The starting design is a 125-residue nanobody (VHH) that takes up no reliable modelled position on its target, a bacterial cytoplasmic protein or possibly one domain of it.

Target sequence: MKKTALFAFNGNLMCFAHAMLNVLDLHEKGYDAILIIEGAACSLLKELNEEQTPFHKAYRSIIDKKLLSCVCKACCAKLGTLEEAQKQELPLGADMSGHPSMEAYLQKGYEIITL

Starting nanobody: EVQLVESGGGLVQPGGSLRLSCAASRFTFSEYYMWWVRQAPGKGLEWVSEIGALGITVKYPDSVKGRFTISRDNAKNTLYLQMNSLRPEDTAVYYCAATPQNRLSSRPEDYFAYRGQGTLVTVSS

Modelled complex:
Amino acid sequence: MKKTALFAFNGNLMCFAHAMLNVLDLHEKGYDAILIIEGAACSLLKELNEEQTPFHKAYRSIIDKKLLSCVCKACCAKLGTLEEAQKQELPLGADMSGHPSMEAYLQKGYEIITL
Amino acid sequence: EVQLVESGGGLVQPGGSLRLSCAASRFTFSEYYMWWVRQAPGKGLEWVSEIGALGITVKYPDSVKGRFTISRDNAKNTLYLQMNSLRPEDTAVYYCAATPQNRLSSRPEDYFAYRGQGTLVTVSS
């Protein structure tokens, strides 16, 4: 099974949406595909959870299908979204000085894609 | 390494109740999603319940919804499963499981890699 980890750094909602759409598409096509929310994308958490937001359904699908690996803890703290991430009970990644380590995914056989 | 120890299983009549416990150690329990899974004789692992790290979100499959209640006590590092209105088809070895801090797989069976030795629940007349 092909394993792909998508690290989404971009805080622009339209750009971030492509990370979500690709994770869902790869998942439907039999990949072990997971999403990591990083950098400025961590600012989007509240907006994404609002029903009227474009791509809200994609966000919920990612969460409900367990395709979200983690959200960067340090970036959430810096951007003031840590409380929101905890309220949504999102998994927080912090194994590399408060950030998710890409090496952990490489060790598990994932190809890394950054967006 | 993560250590999980299940207890509370036993023999019970149909319609009866049992409460399972899972003692957790060697990890920060309050940061992990926790699960109950079961394995009936000759079958694979079946998800039974899921609870978020803070205990806010809980999920159940239709087969147990309304009968089983998952809960956690983060101060005691303990996970619980209250099982009511038990049926013969609930007979299985029940395991508690912890999802690794970074979810390093989209596959459900990989979520259950950290689990205890299990506790047997037998529902029979």

All structures and changes in binding described here are computed, and none has been checked by experiment. Residues are numbered sequentially along each chain, not by an antibody scheme. Each variant is made from, and compared with, the best design so far, called the template.

L104Y, in CDR3, is predicted to boost binding. The nanobody now has a defined pose, in which its Tyr104 packs against the target's helical residues Ala104, Tyr105 and Lys108 and hydrogen-bonds through its backbone to target Tyr110. An aromatic ring probably covers this helix surface better than leucine can. The variant becomes the template.

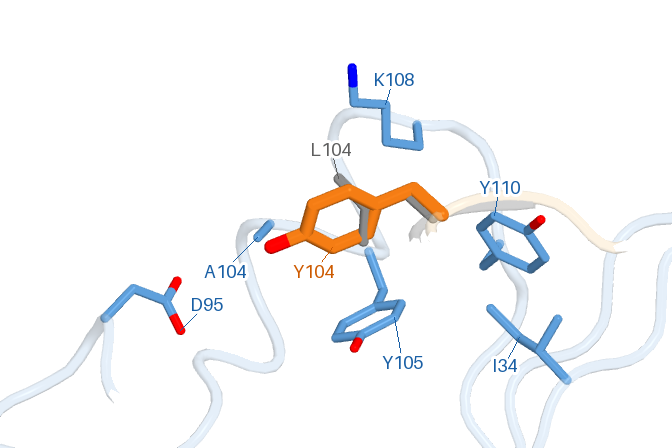
L104Y is shown with the old side chain in gray, the new one in orange and target residues, including Ala104, Tyr105, Lys108 and Tyr110, in blue. These views use one predicted model apiece and draw its polar contacts as dashes; the text follows the consensus of the predictions, so the two can differ.

With S106Y, two residues along, predicted affinity falls sharply. The binder's Ser106 lies against target Asp32 and hydrogen-bonds to it through both side chain and backbone, whereas the variant cannot be placed with confidence. Tyrosine keeps a hydroxyl but probably holds it too far out to serve the same carboxylate.

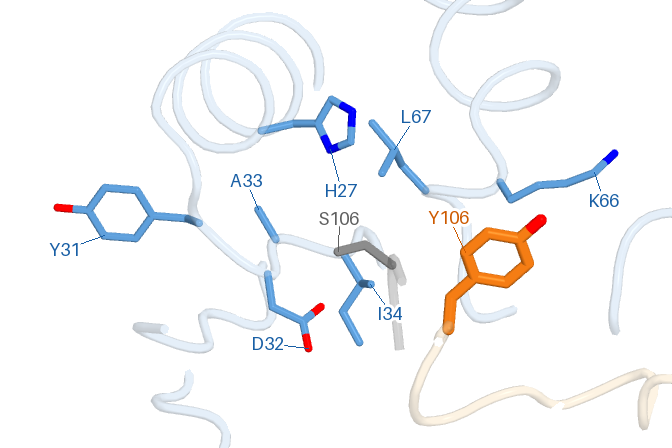
S106Y appears with target residues including His27, Tyr31, Asp32 and Ile34.

S105H, also in CDR3, is far inferior by the score. The template's Ser105 makes a backbone hydrogen bond to target Tyr110, and with histidine the pose becomes uncertain. Although that bond needs no particular side chain, a ring may keep the backbone from approaching.

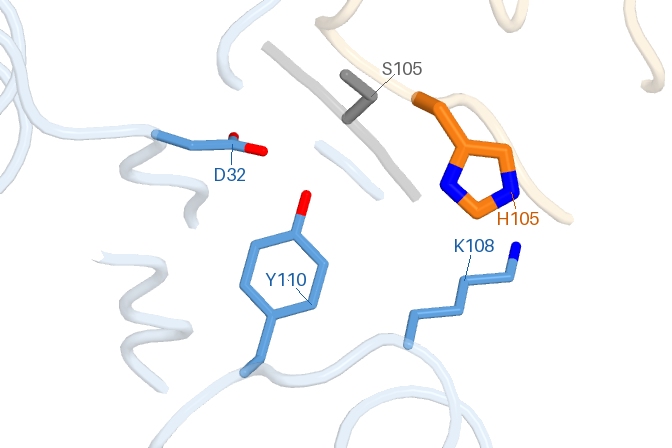
S105H is drawn beside target Asp32, Lys108 and Tyr110.

S105Y is predicted to diminish binding greatly. No dependable pose remains to support the backbone bond to target Tyr110, which is consistent with there being little room around the serine.

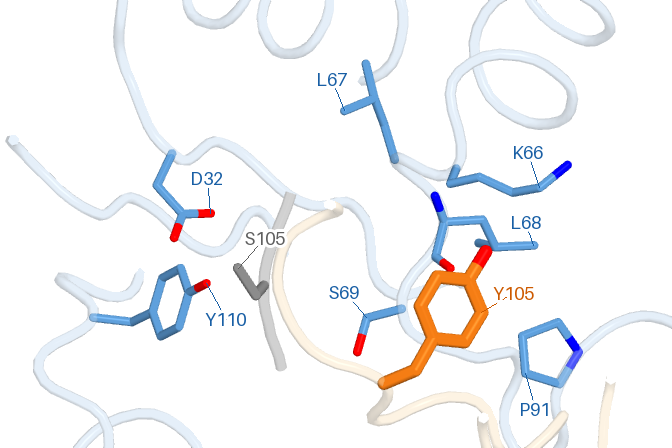
S105Y is laid onto the template's pose near target Asp32, Lys66, Ser69 and Tyr110.

Predicted affinity falls steeply with S105K. Lysine is flexible and could in principle pair with nearby target Asp32, yet the arrangement that bonds the binder's Ser105 to target Tyr110 gives way to an uncertain one. The difficulty seems to extend beyond rigid rings.

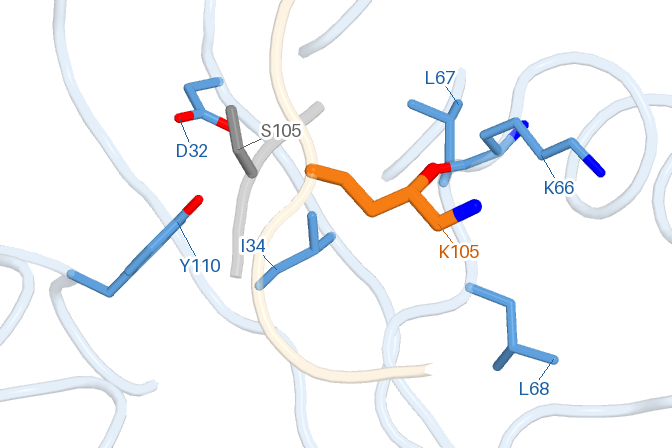
S105K is shown with target Asp32, Ile34, Lys66 and Tyr110.

The replacement Y104E is far inferior by the score. It removes the ring that rests on target Ala104, Tyr105 and Lys108, and the nanobody loses its defined position. Glutamate might complement the lysine's charge, but the results for leucine and glutamate together suggest that this patch favors a broad aromatic face.

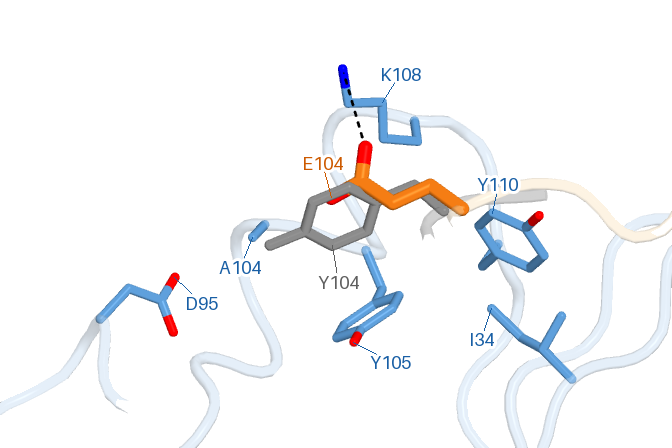
Y104E appears among target Ala104, Tyr105, Lys108 and Tyr110.

In CDR2, E50W is predicted to diminish binding severely. The binder's Glu50 forms a salt bridge with target Lys66, while the tryptophan variant has no trustworthy pose. Charge is removed and bulk added at once, so either could be responsible.

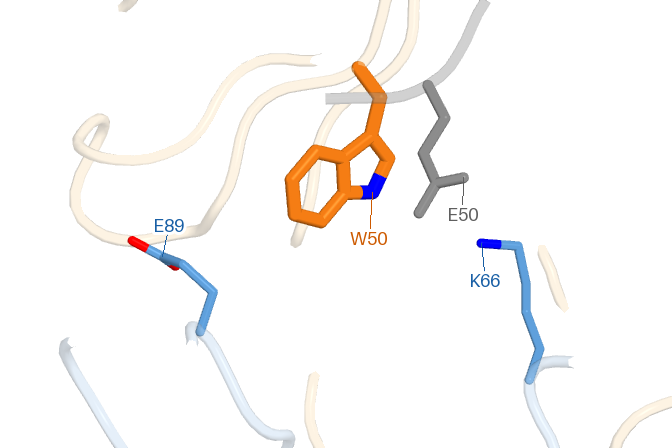
E50W is drawn with target Lys66 and Glu89.

With G52N, in the same loop, predicted affinity falls a long way. The binder's Gly52 only grazes target Glu89, yet asparagine leaves the complex poorly defined. So faint a contact does not explain the result, and the loop may need glycine's small size or backbone freedom.

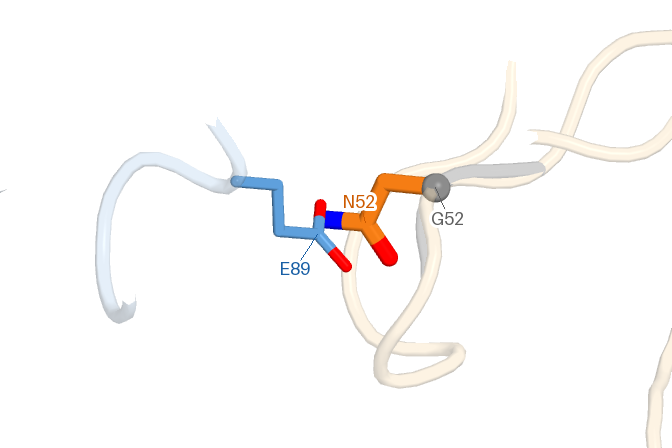
G52N is laid onto the template's pose beside target Glu89.

I56L, in CDR2, is inferior by the score. Both residues pack against target Glu89 and hydrogen-bond to it through the backbone, and the binder's Thr57 even gains packing on that glutamate. The contacts do not account for the decline, though isoleucine's branching near the backbone may help shape the loop.

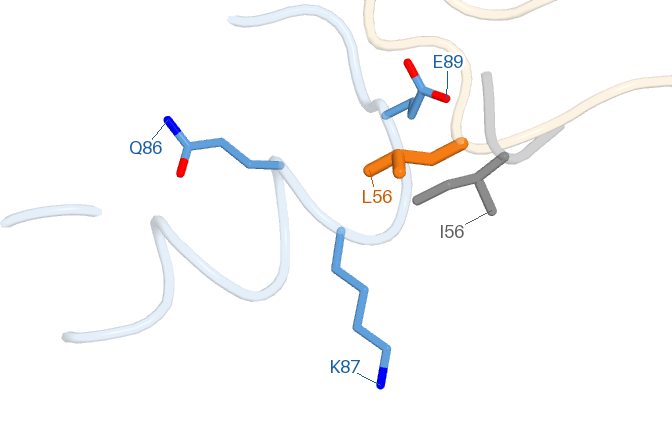
I56L is shown near target Gln86, Lys87 and Glu89.

Q101R, in CDR3, is predicted to diminish binding. The binder's Gln101 only brushes target Ser69 and Pro91, and the arginine variant has no reliable placement. With so little contact at stake, the cause is unclear, although added length or charge could disturb the loop.

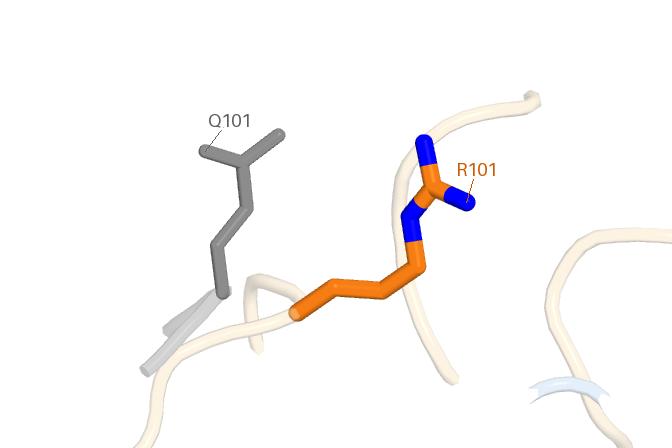
Q101R is shown with no target residue close enough to be drawn.

L54S, in CDR2, makes predicted affinity fall sharply. The binder's Leu54 rests against target Glu89 and gives it a backbone hydrogen bond, whereas serine yields no settled pose. Serine could make the same bond, so leucine's nonpolar bulk probably matters, perhaps by shielding that bond from water.

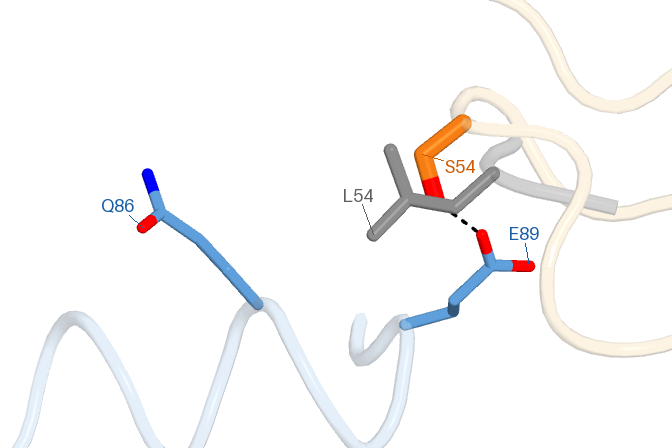
L54S appears beside target Gln86 and Glu89.

N102I, in CDR3, is superior by the score. The binder's Asn102 packs only against target Cys70, while isoleucine keeps that contact and extends to target Gly93 and Asp95. A branched nonpolar side chain appears to fit the space between this strand and loop more fully. The template now carries L104Y/N102I.

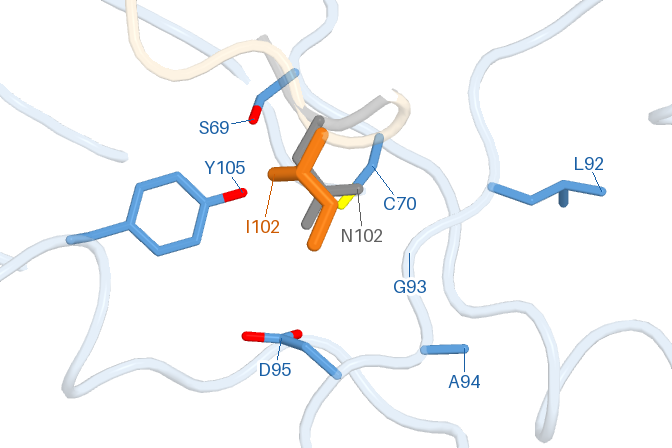
N102I is drawn among target residues including Cys70, Leu92, Gly93 and Asp95.

On this template, E50Q is predicted to diminish binding. The salt bridge to target Lys66 dwindles to a glancing contact. Because glutamine is about the size of glutamate, this variant points to the negative charge more cleanly than E50W does.

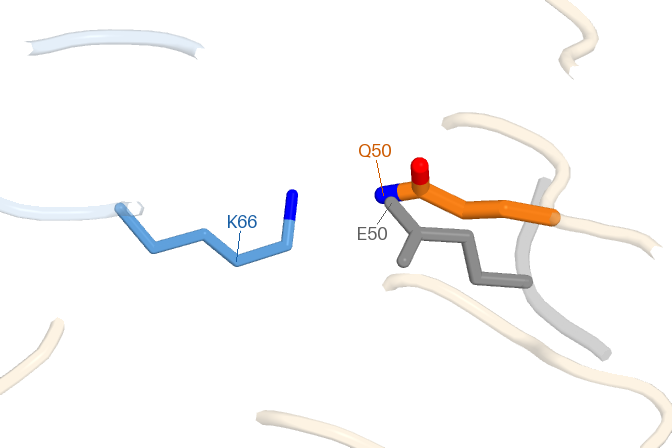
E50Q is shown with target Lys66.

S105D is far inferior by the score. In the current template, Ser105 lightly touches target Asp32, Ile34, Lys66 and Tyr110, and with aspartate the pose is no longer dependable. Repulsion from Asp32 may contribute, but aromatic, positive and negative replacements all fare badly, so limited space is the simpler inference.

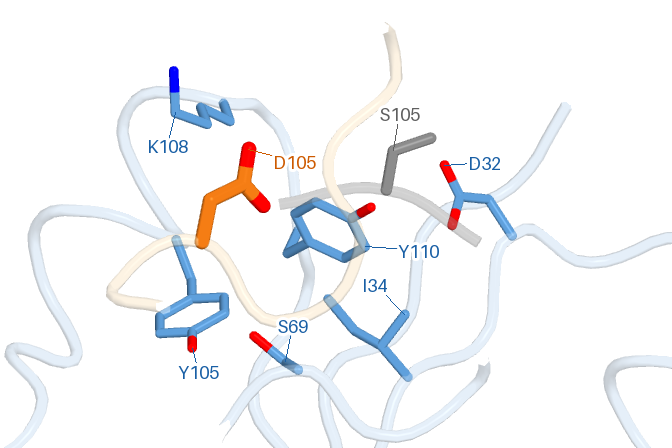
S105D is laid onto the template's pose near target Asp32, Ile34, Lys108 and Tyr110.

When I56L is made on the L104Y/N102I template, predicted affinity falls. Leucine again keeps the packing and backbone bond to target Glu89. Elsewhere in the binder, Thr57 loses its hydrogen bond to that glutamate, while Arg103 gains one to the backbone of target Lys66. The earlier I56L variant declines without that loss, so a preference for isoleucine's shape fits both cases better.

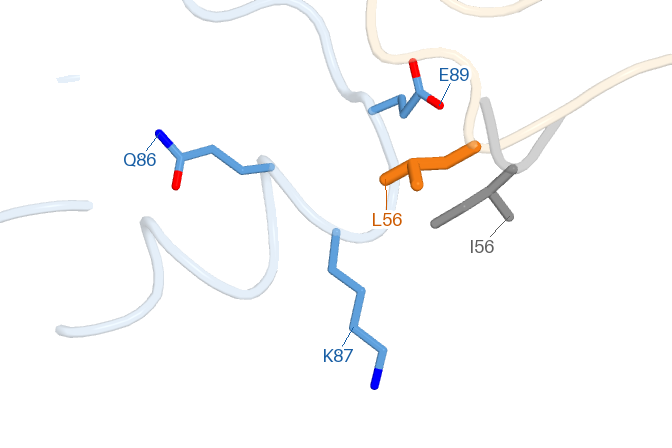
I56L appears with target Gln86, Lys87 and Glu89.

Y111F, in CDR3, is inferior by the score. Phenylalanine still packs against target Lys66 but lacks the hydroxyl that bonds to its backbone, a plausible cost. Other contacts shift too: binder Lys59 comes near the like-charged target Arg60, and binder Ser106 stops packing against target Asp32. New packing of binder Ile102 on target Leu92 and a bond from binder Arg103 to the target's Lys66 backbone evidently do not compensate.

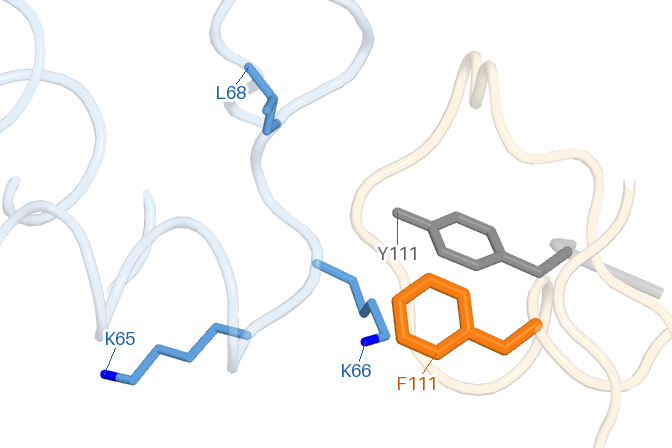
Y111F is drawn beside target Lys65, Lys66 and Leu68.

Y111P is predicted to diminish binding. Proline makes no lasting target contact, giving up both the packing and the hydrogen bond at target Lys66. The loop appears to adjust, as binder Ser105 bonds to target Asp32, and binder Arg107 bonds to the backbone of target His27 and rests on target Gly30. These gains seem to be worth less than the tyrosine's contacts.

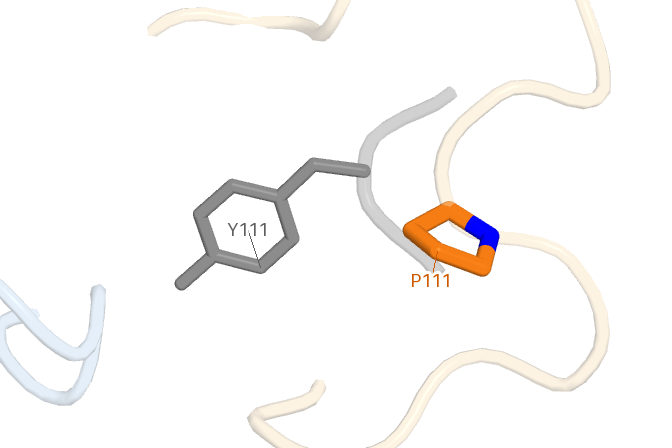
Y111P is shown with the template laid onto the variant's pose and no target residue near enough to draw.

With A53Y, in CDR2, predicted affinity rises greatly. Alanine offers only a backbone hydrogen bond to target Glu89. Tyrosine keeps it, packs against target Glu89 and Leu90, and hydrogen-bonds to the Leu90 backbone. The binder's Tyr33 also gains a bond to the backbone of target Glu89 and packing on target Pro91, while binder Leu54 reaches target Gln86. The ring and hydroxyl probably suit a loop with exposed backbone and help seat the neighboring residues. This replacement is kept.

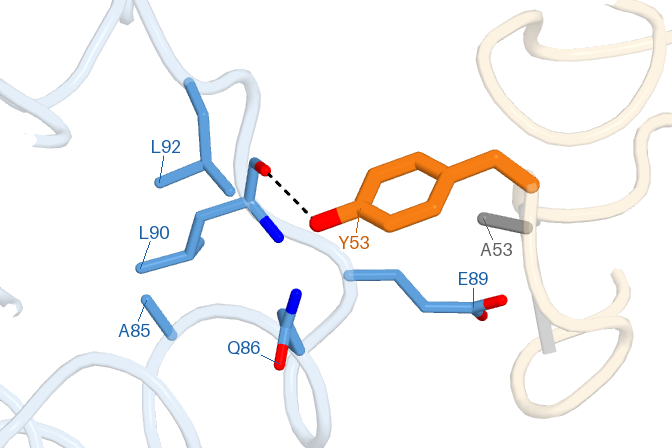
A53Y appears among target Ala85, Gln86, Glu89, Leu90 and Leu92.

The best design overall is A53Y/N102I/L104Y, which is far superior to the start by the score and has a confidently predicted interface.

Final sequence: EVQLVESGGGLVQPGGSLRLSCAASRFTFSEYYMWWVRQAPGKGLEWVSEIGYLGITVKYPDSVKGRFTISRDNAKNTLYLQMNSLRPEDTAVYYCAATPQIRYSSRPEDYFAYRGQGTLVTVSS

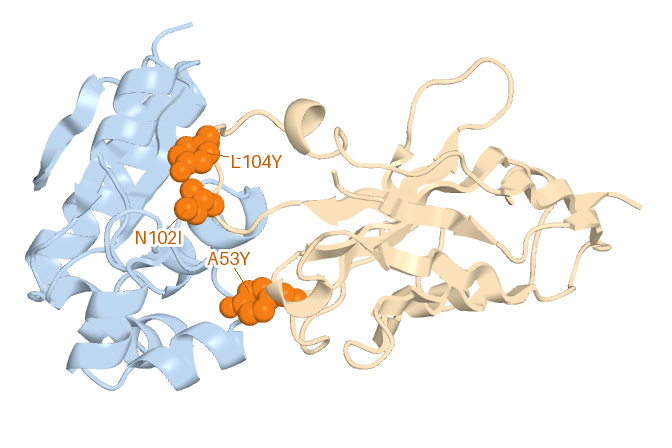
The whole complex is shown with the target in pale blue, the binder in pale orange and the side chains of A53Y/N102I/L104Y as orange spheres.

The predictions favor a binder that surrounds target Glu89 with backbone hydrogen bonds from CDR2 positions 53 to 57. That loop does best with glycine at 52, tyrosine at 53, leucine at 54 and isoleucine at 56, supported by Tyr33 of CDR1. Target Lys66 calls for a negative charge at binder position 50, with the binder's Trp35 and Tyr111 packed against the lysine. Tyrosine is preferred at 111, although its hydrogen bond is absent from the final model. Elsewhere in CDR3, the favored residues are a branched nonpolar one at 102 against target Cys70 and Gly93, tyrosine at 104 against the target helix, and serines at 105 and 106, the latter bonding to target Asp32.

The changes to avoid, on these predictions, are larger side chains at binder positions 52, 105 and 106, loss of the charge at 50, serine at 54, glutamate at 104 and arginine at 101. Even the conservative I56L and Y111F are expected to weaken binding.